The surface that this nanobody covers on UDP-glucose 4-epimerase is made mostly of loops rich in glycines and aromatic residues, with neighbouring strands and a short stretch of helix completing the site.

Target sequence: MKRLSSTPKALEVVTMLEDKFGRLMFYQAGGCCEGTQPQCFEEGGFYLRTGDVCIGQIKDFKFWIDKDLFEYWKFSHFELDVVDGFGPGGFSLETPYGKTFKVNYTLFSPDELDQLEPISRFGED

Starting nanobody: QLQLVESGGGLVQAGGSMRLSCAASRNIEYYQMGWHRQAPGKQRELVAKISDLGIMYADSVKGRFTISRDNTKNTVYLQMNSLKVEDTAVYYCAARGFRELEAYWGQGTQVTVSS

The two are predicted to dock like this:
Amino acid sequence: MKRLSSTPKALEVVTMLEDKFGRLMFYQAGGCCEGTQPQCFEEGGFYLRTGDVCIGQIKDFKFWIDKDLFEYWKFSHFELDVVDGFGPGGFSLETPYGKTFKVNYTLFSPDELDQLEPISRFGED
Amino acid sequence: QLQLVESGGGLVQAGGSMRLSCAASRNIEYYQMGWHRQAPGKQRELVAKISDLGIMYADSVKGRFTISRDNTKNTVYLQMNSLKVEDTAVYYCAARGFRELEAYWGQGTQVTVSS
Repeated sequence: MKRLSSTPKALEVVTMLEDKFGRLMFYQAGGCCEGTQPQCFEEGGFYLRTGDVCIGQIKDFKFWIDKDLFEYWKFSHFELDVVDGFGPGGFSLETPYGKTFKVNYTLFSPDELDQLEPISRFGED
Repeated sequence: QLQLVESGGGLVQAGGSMRLSCAASRNIEYYQMGWHRQAPGKQRELVAKISDLGIMYADSVKGRFTISRDNTKNTVYLQMNSLKVEDTAVYYCAARGFRELEAYWGQGTQVTVSS
């Protein structure tokens, strides 16, 4: 059971960004609530902390989540999605192209929780 | 606590050139530095950024604008050539540390391109 998926339209934007910038990374921080958005950087464009959690990959690009935030979100499936328009200001790579990445969350069932793929942690593998 | 002050904006005719400066209150060597702009009635957009990882430009300015920095002066520059009326906006300097998710912002400098 995977923890991470993407919509076709998000995958399209990731492919365009890959074509322009090469290898990418995703980082999710902030609160537990709707409105918190993942950010997309060039690989190495955000410095990970020991214990930050990789929950999966989009096109072989790792999706990281803050180690403390993961204790809240470990029960949820993440679907990477994208909408038109501008999110909060910042340096996320999709922003100049009028796009904003977001995550759609869904709780795992008890049976799904028992079948989850293992996570890895930065600096602990 | 990083403070950013933009300067160099003003009125320029289409086809002209202008150079913006952004002075930082602290060492900028370990920050991603960027220029954003906001035209009236539009959302703020990233124009260019520079860091040790390299330089990036928005497609709309590639080949016309050049971002650079002088770490000894804690200053970032935006050289804008072949200006178009569509470049009219308030230009903001921004900085983000590589472990920070939020940016520091300047107060902005107006660039007006007349036909």

Residues are numbered sequentially along each chain, not by an antibody convention. All structures here are computed, and each substitution's effect is judged from the predicted interface, not measured.

At the start, binder Gln32, His36, Lys49, Ala94, Arg96 and Ala103 surround target Phe91, while the binder's CDR3 loop runs along target Gly45 to Tyr47. Each variant is made from and compared with the reference, the best design so far, initially the starting nanobody.

The first variant changes binder phenylalanine 98 to arginine. This CDR3 phenylalanine rests against target Gly45 and Tyr47 and shares a backbone-to-backbone hydrogen bond with the latter. The prediction is about level, so the reference stands. Arginine keeps its hold on Tyr47 but not Gly45; elsewhere, binder Trp105 meets target Gly90, and binder Leu46 and Met56 leave target Pro96.

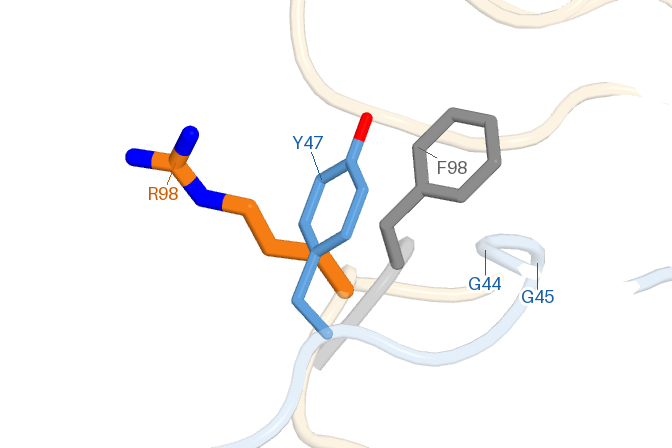
Phenylalanine 98 (gray) to arginine (orange), with target Gly44, Gly45 and Tyr47 in blue. Here and below, any dashes link polar atoms that lie close in one sampled model; some don't hold up in repeat predictions, and the text doesn't count them.

Phenylalanine 98 to asparagine replaces the same ring with a small amide. Predicted binding is essentially unchanged. Asparagine retains the packing and backbone bond to target Tyr47, and forms a further hydrogen bond to it without evident benefit.

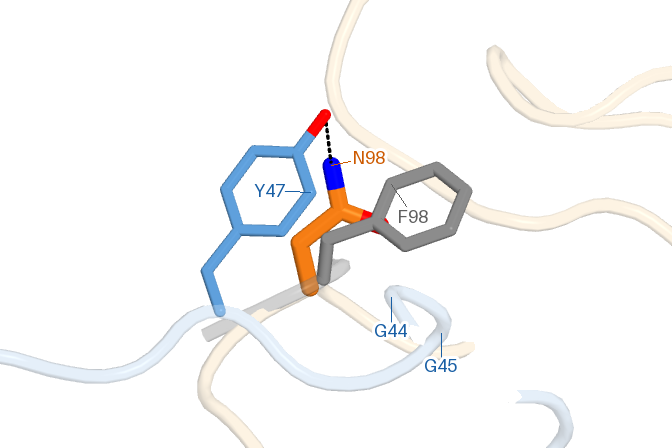
Phenylalanine 98 to asparagine, beside target Gly44, Gly45 and Tyr47.

Phenylalanine 98 to tyrosine adds a hydroxyl to that ring. This variant also comes out even, and phenylalanine stays. Every residue tried here preserves the backbone bond and packing with target Tyr47, which may explain why side-chain identity matters so little.

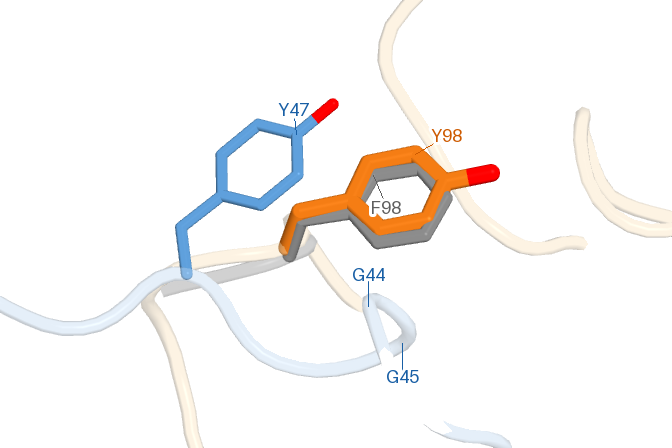
Phenylalanine 98 to tyrosine, beside target Gly44, Gly45 and Tyr47.

In CDR1, glutamine 32 to tyrosine enlarges a binder residue that lies against target Phe91. The substitution is predicted to weaken binding. No reliable arrangement of the complex emerges, so crowding beside Phe91 is only a possible explanation.

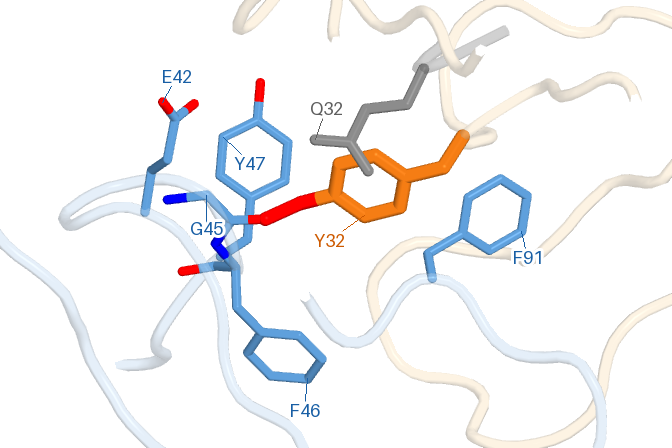
Glutamine 32 to tyrosine, with target Glu42, Phe46, Tyr47 and Phe91.

Arginine 96 to isoleucine alters a CDR3 residue that touches target Phe41 and Phe91 and hydrogen-bonds to the backbone of Gly45. The variant comes out behind in the prediction, its placement uncertain. A short, branched hydrocarbon cannot donate that bond and probably lacks the reach to span both rings.

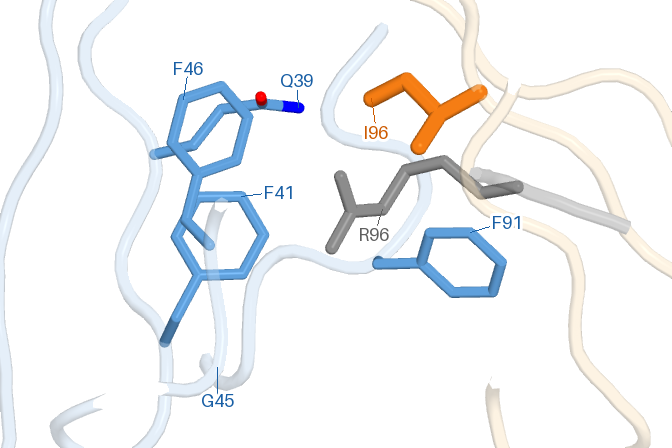
Arginine 96 to isoleucine, with target Phe41, Gly45 and Phe91.

Alanine 103 to proline modifies another CDR3 contact with target Phe91. It comes out ahead in the prediction and becomes the reference. Proline still meets Phe91, and binder Arg99 gains packing against target Tyr47. The proline ring restricts backbone rotation, so it may steady the loop while offering more nonpolar surface.

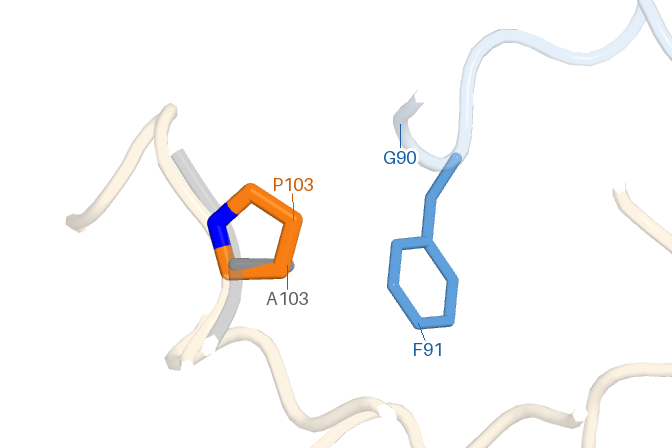
Alanine 103 to proline, beside target Gly90 and Phe91.

Proline 103 to glycine removes that ring from beside target Phe91. Predicted binding weakens, and proline is retained. The new contacts cannot be assigned with confidence, but the order of proline, alanine and then glycine fits a preference for rigidity, nonpolar surface or both.

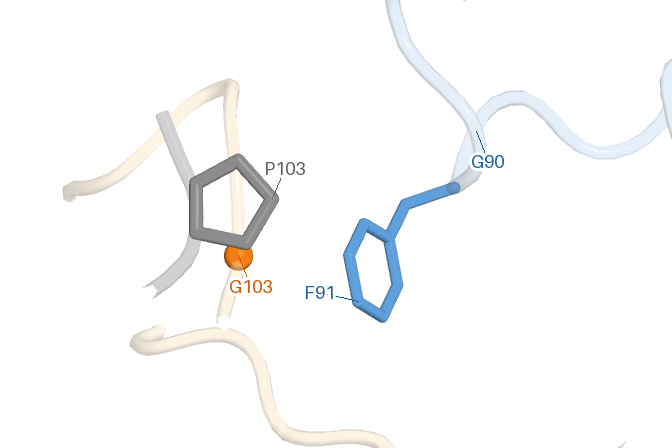
Proline 103 to glycine, beside target Gly90 and Phe91.

In CDR2, methionine 56 to tyrosine replaces a flexible side chain lying against target Phe21 and Pro96. The prediction puts this variant behind. Tyrosine keeps Phe21 and hydrogen-bonds to target Tyr97, but loses Pro96. Binder His36 also loses its bond to target Gly90, and binder Glu45 and Asp59 part from target Phe86 and Tyr97, respectively. Accommodating the rigid ring seems to disturb the wider interface.

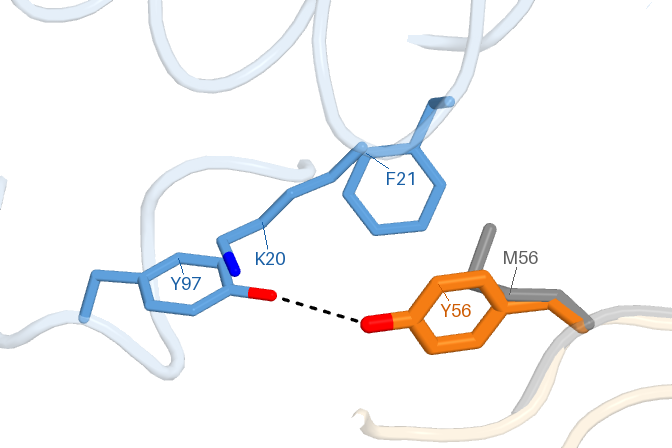
Methionine 56 to tyrosine, with the old binder laid onto the new pose near target Lys20, Phe21 and Tyr97.

Leucine 53 to tryptophan enlarges a CDR2 residue that only grazes target Glu42, Gly44 and Gly45. The two designs are about level in the prediction, and leucine stays. Tryptophan fits more closely against these residues and binder Leu101 gains target Gln39, but binder Phe98 loses Gly45, perhaps offsetting the gains.

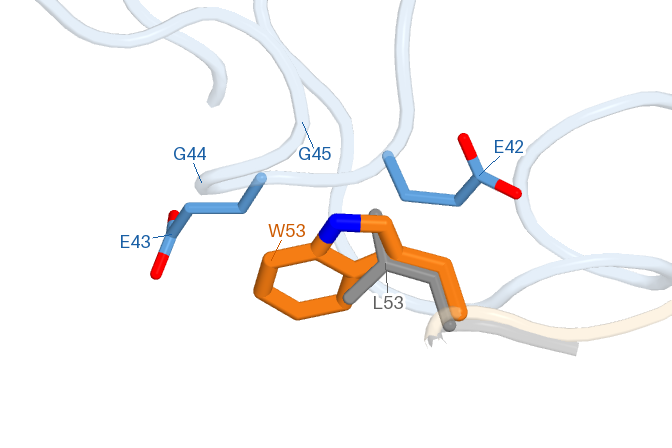
Leucine 53 to tryptophan, beside target Glu42 through Gly45.

Leucine 53 to asparagine makes the same light contact polar, with little change in size. This is predicted to weaken binding greatly, and no dependable pose results. Leucine's nonpolar character may matter more than its sparse contacts suggest.

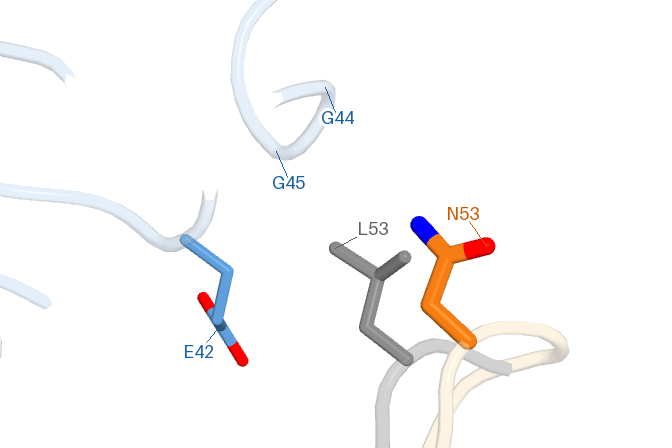
Leucine 53 to asparagine, beside target Glu42, Gly44 and Gly45.

Glutamine 32 to phenylalanine exchanges the binder's amide next to target Phe91 for a plain aromatic ring. The variant falls far behind in the prediction, with no settled position on the target. Since tyrosine also loses ground, ring bulk or loss of the amide is a plausible cause.

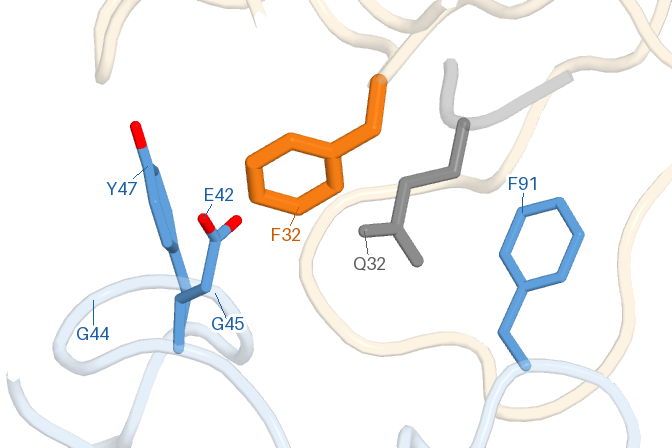
Glutamine 32 to phenylalanine, with target Glu42, Tyr47 and Phe91.

Alanine 95 to proline acts near the base of CDR3, where alanine just brushes target Phe91. Predicted binding drops sharply, and the binder cannot be placed reliably. Proline lacks a backbone amide hydrogen and may distort the strand that positions binder Ala94 and Arg96.

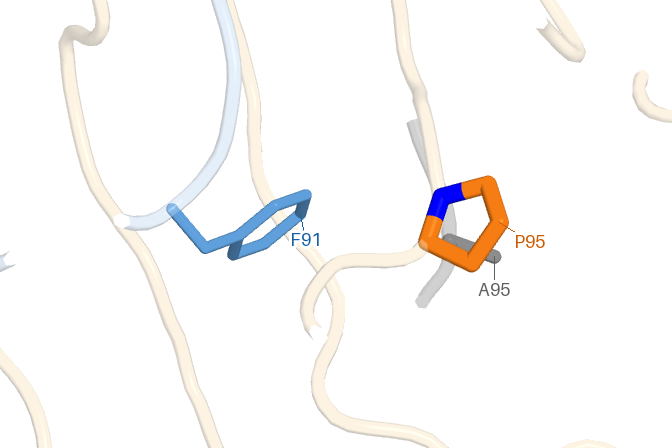
Alanine 95 to proline, with the variant laid onto the earlier design's pose beside target Phe91.

Arginine 99 to tyrosine replaces a well-connected CDR3 residue. The arginine lies against target Phe46, Tyr47 and Arg49, hydrogen-bonds to the Tyr47 backbone and forms a salt bridge with target Asp52, although its positive charge sits near that of Arg49. The substitution is predicted to strengthen binding and joins Pro103 in the reference. Tyrosine keeps only the packing on Tyr47, while binder Gln43 gains a hydrogen bond to the backbone of target Phe86. Relief of charge repulsion may outweigh the lost contacts.

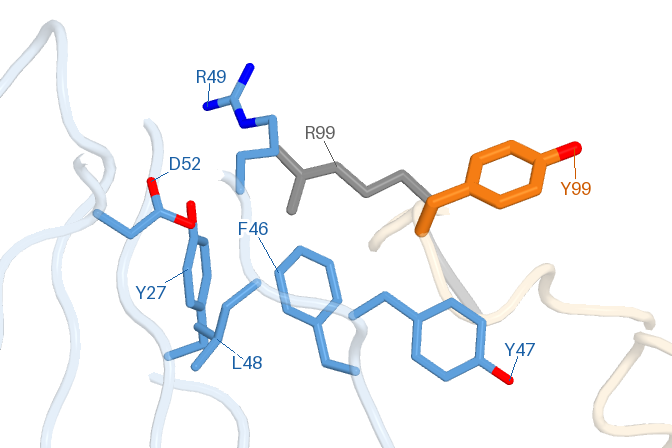
Arginine 99 to tyrosine, with target Phe46, Tyr47, Arg49 and Asp52.

Leucine 53 to tyrosine returns to the binder residue skimming target Glu42, Gly44 and Gly45. It comes out behind in the prediction. Tyrosine hydrogen-bonds to the Gly44 backbone and touches Gly44, Gly45 and Tyr47, so the contacts alone do not explain the loss.

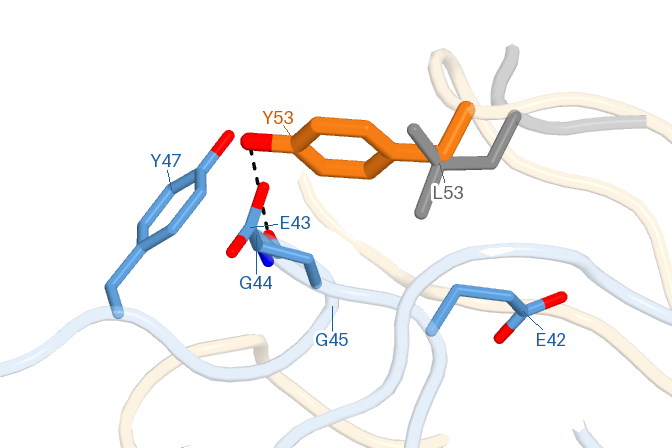
Leucine 53 to tyrosine, with target Glu42 through Gly45 and Tyr47.

Glycine 97 to serine adds a small side chain at a CDR3 position with no persistent target contact. The prediction places it ahead, and Ser97 is carried into the reference. Serine makes no lasting contact either, but binder His36 now hydrogen-bonds to the backbone of target Gly89, and binder Trp105 settles against that glycine. The benefit is probably indirect, perhaps through a less flexible loop.

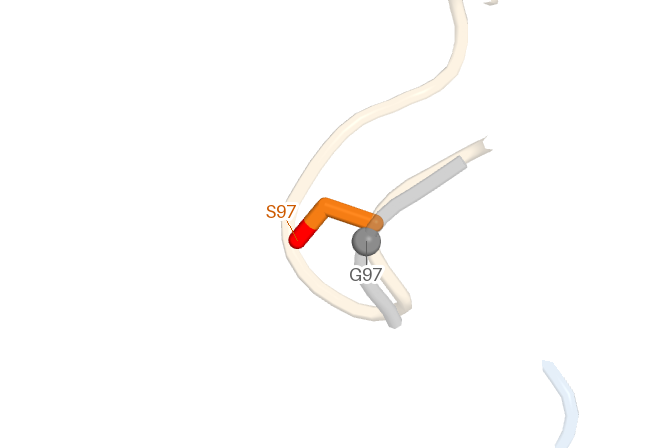
Glycine 97 to serine, with no target residue close enough to be drawn.

Leucine 53 to threonine shortens a binder side chain that, in this reference, rests against target Glu42. The variant comes out far behind in the prediction. Threonine hardly reaches Glu42, and binder His36 and Gln43 lose their bonds to target Gly89 and Phe86, respectively. A smaller, more polar residue may unsettle how the whole binder sits.

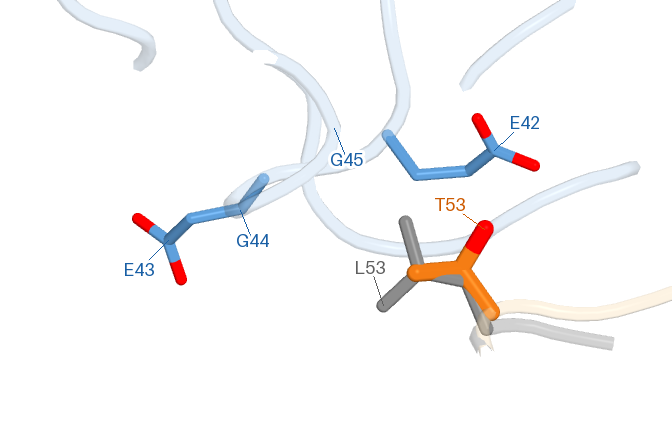
Leucine 53 to threonine, beside target Glu42 through Gly45.

In CDR1, tyrosine 30 to aspartate puts a charge in place of a ring that makes glancing contact with target Tyr47. Predicted binding hardly changes, and the reference is kept. Aspartate finds no regular partner on the target, consistent with a peripheral position.

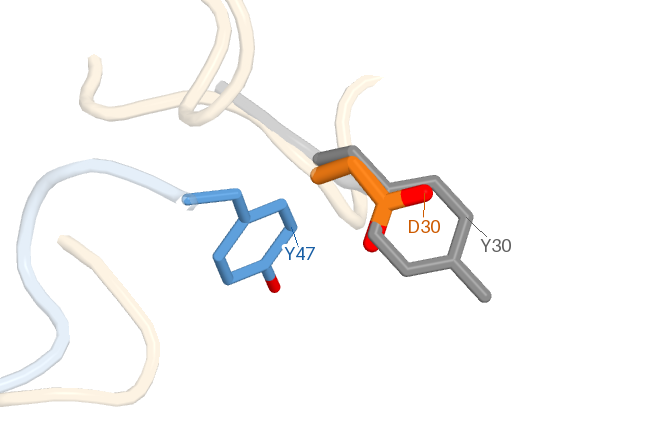
Tyrosine 30 to aspartate, near target Tyr47.

Leucine 53 to asparagine recurs, now with binder Tyr99 and Ser97 present and the leucine against target Glu42. It is again predicted to weaken binding greatly. Asparagine makes no sustained target contact, and binder His36 and Trp105 lose their hold on target Gly89. As with threonine, a small polar side chain seems unable to support this part of the interface.

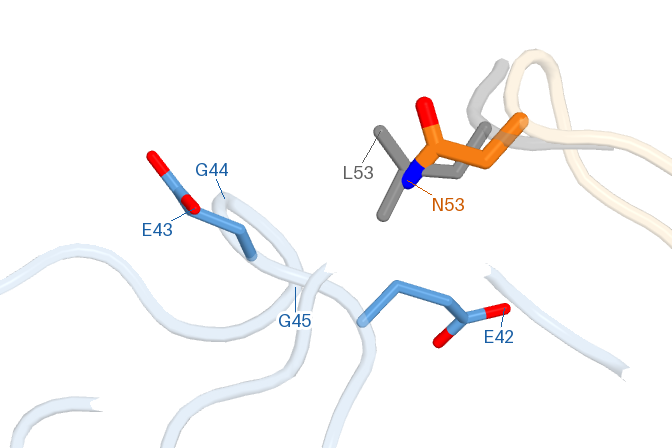
Leucine 53 to asparagine, beside target Glu42 through Gly45.

The best design combines alanine 103 to proline, arginine 99 to tyrosine and glycine 97 to serine. It comes out far ahead of the start in the prediction, although confidence in its modelled interface is moderate.

Final nanobody: QLQLVESGGGLVQAGGSMRLSCAASRNIEYYQMGWHRQAPGKQRELVAKISDLGIMYADSVKGRFTISRDNTKNTVYLQMNSLKVEDTAVYYCAARSFYELEPYWGQGTQVTVSS

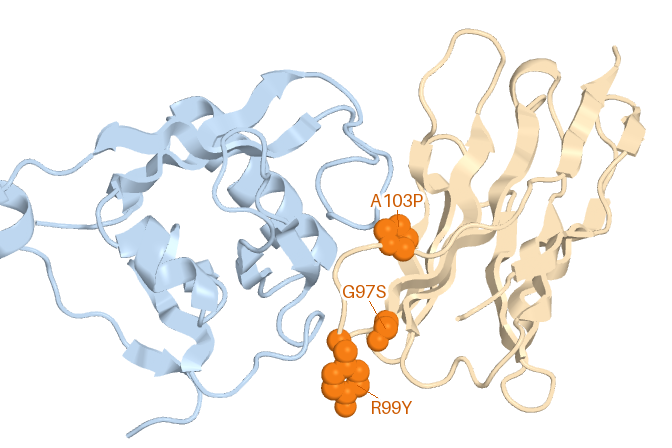
The final complex, with the target pale blue, the binder pale orange and side chains that differ from the start as orange spheres.

The predictions favor a binder that encloses target Phe91 and follows the backbone from Gly45 to Tyr47. Around Phe91, they prefer glutamine at binder position 32, a long, hydrogen-bonding arginine at 96 and a rigid proline at 103. Elsewhere in CDR3, they prefer serine to glycine at 97 and neutral tyrosine to arginine at 99, near target Arg49. In CDR2, they favor flexible methionine at 56 and a sizeable hydrophobic residue, leucine or tryptophan, at 53. Binder positions 30 and 98 tolerate the substitutions tried. The salt bridges from binder Lys49 to target Glu42 and from binder Asp59 to target Lys20 persist, as does the packing of binder Leu101 among target aromatic rings, but these positions are untested.

The changes to avoid, by the same predictions, are aromatic rings at 32, tyrosine at 53 or 56, small polar residues at 53, proline at 95, isoleucine at 96 and glycine at 103. On this surface, an added local contact appears to be worth less than keeping the whole binder well seated.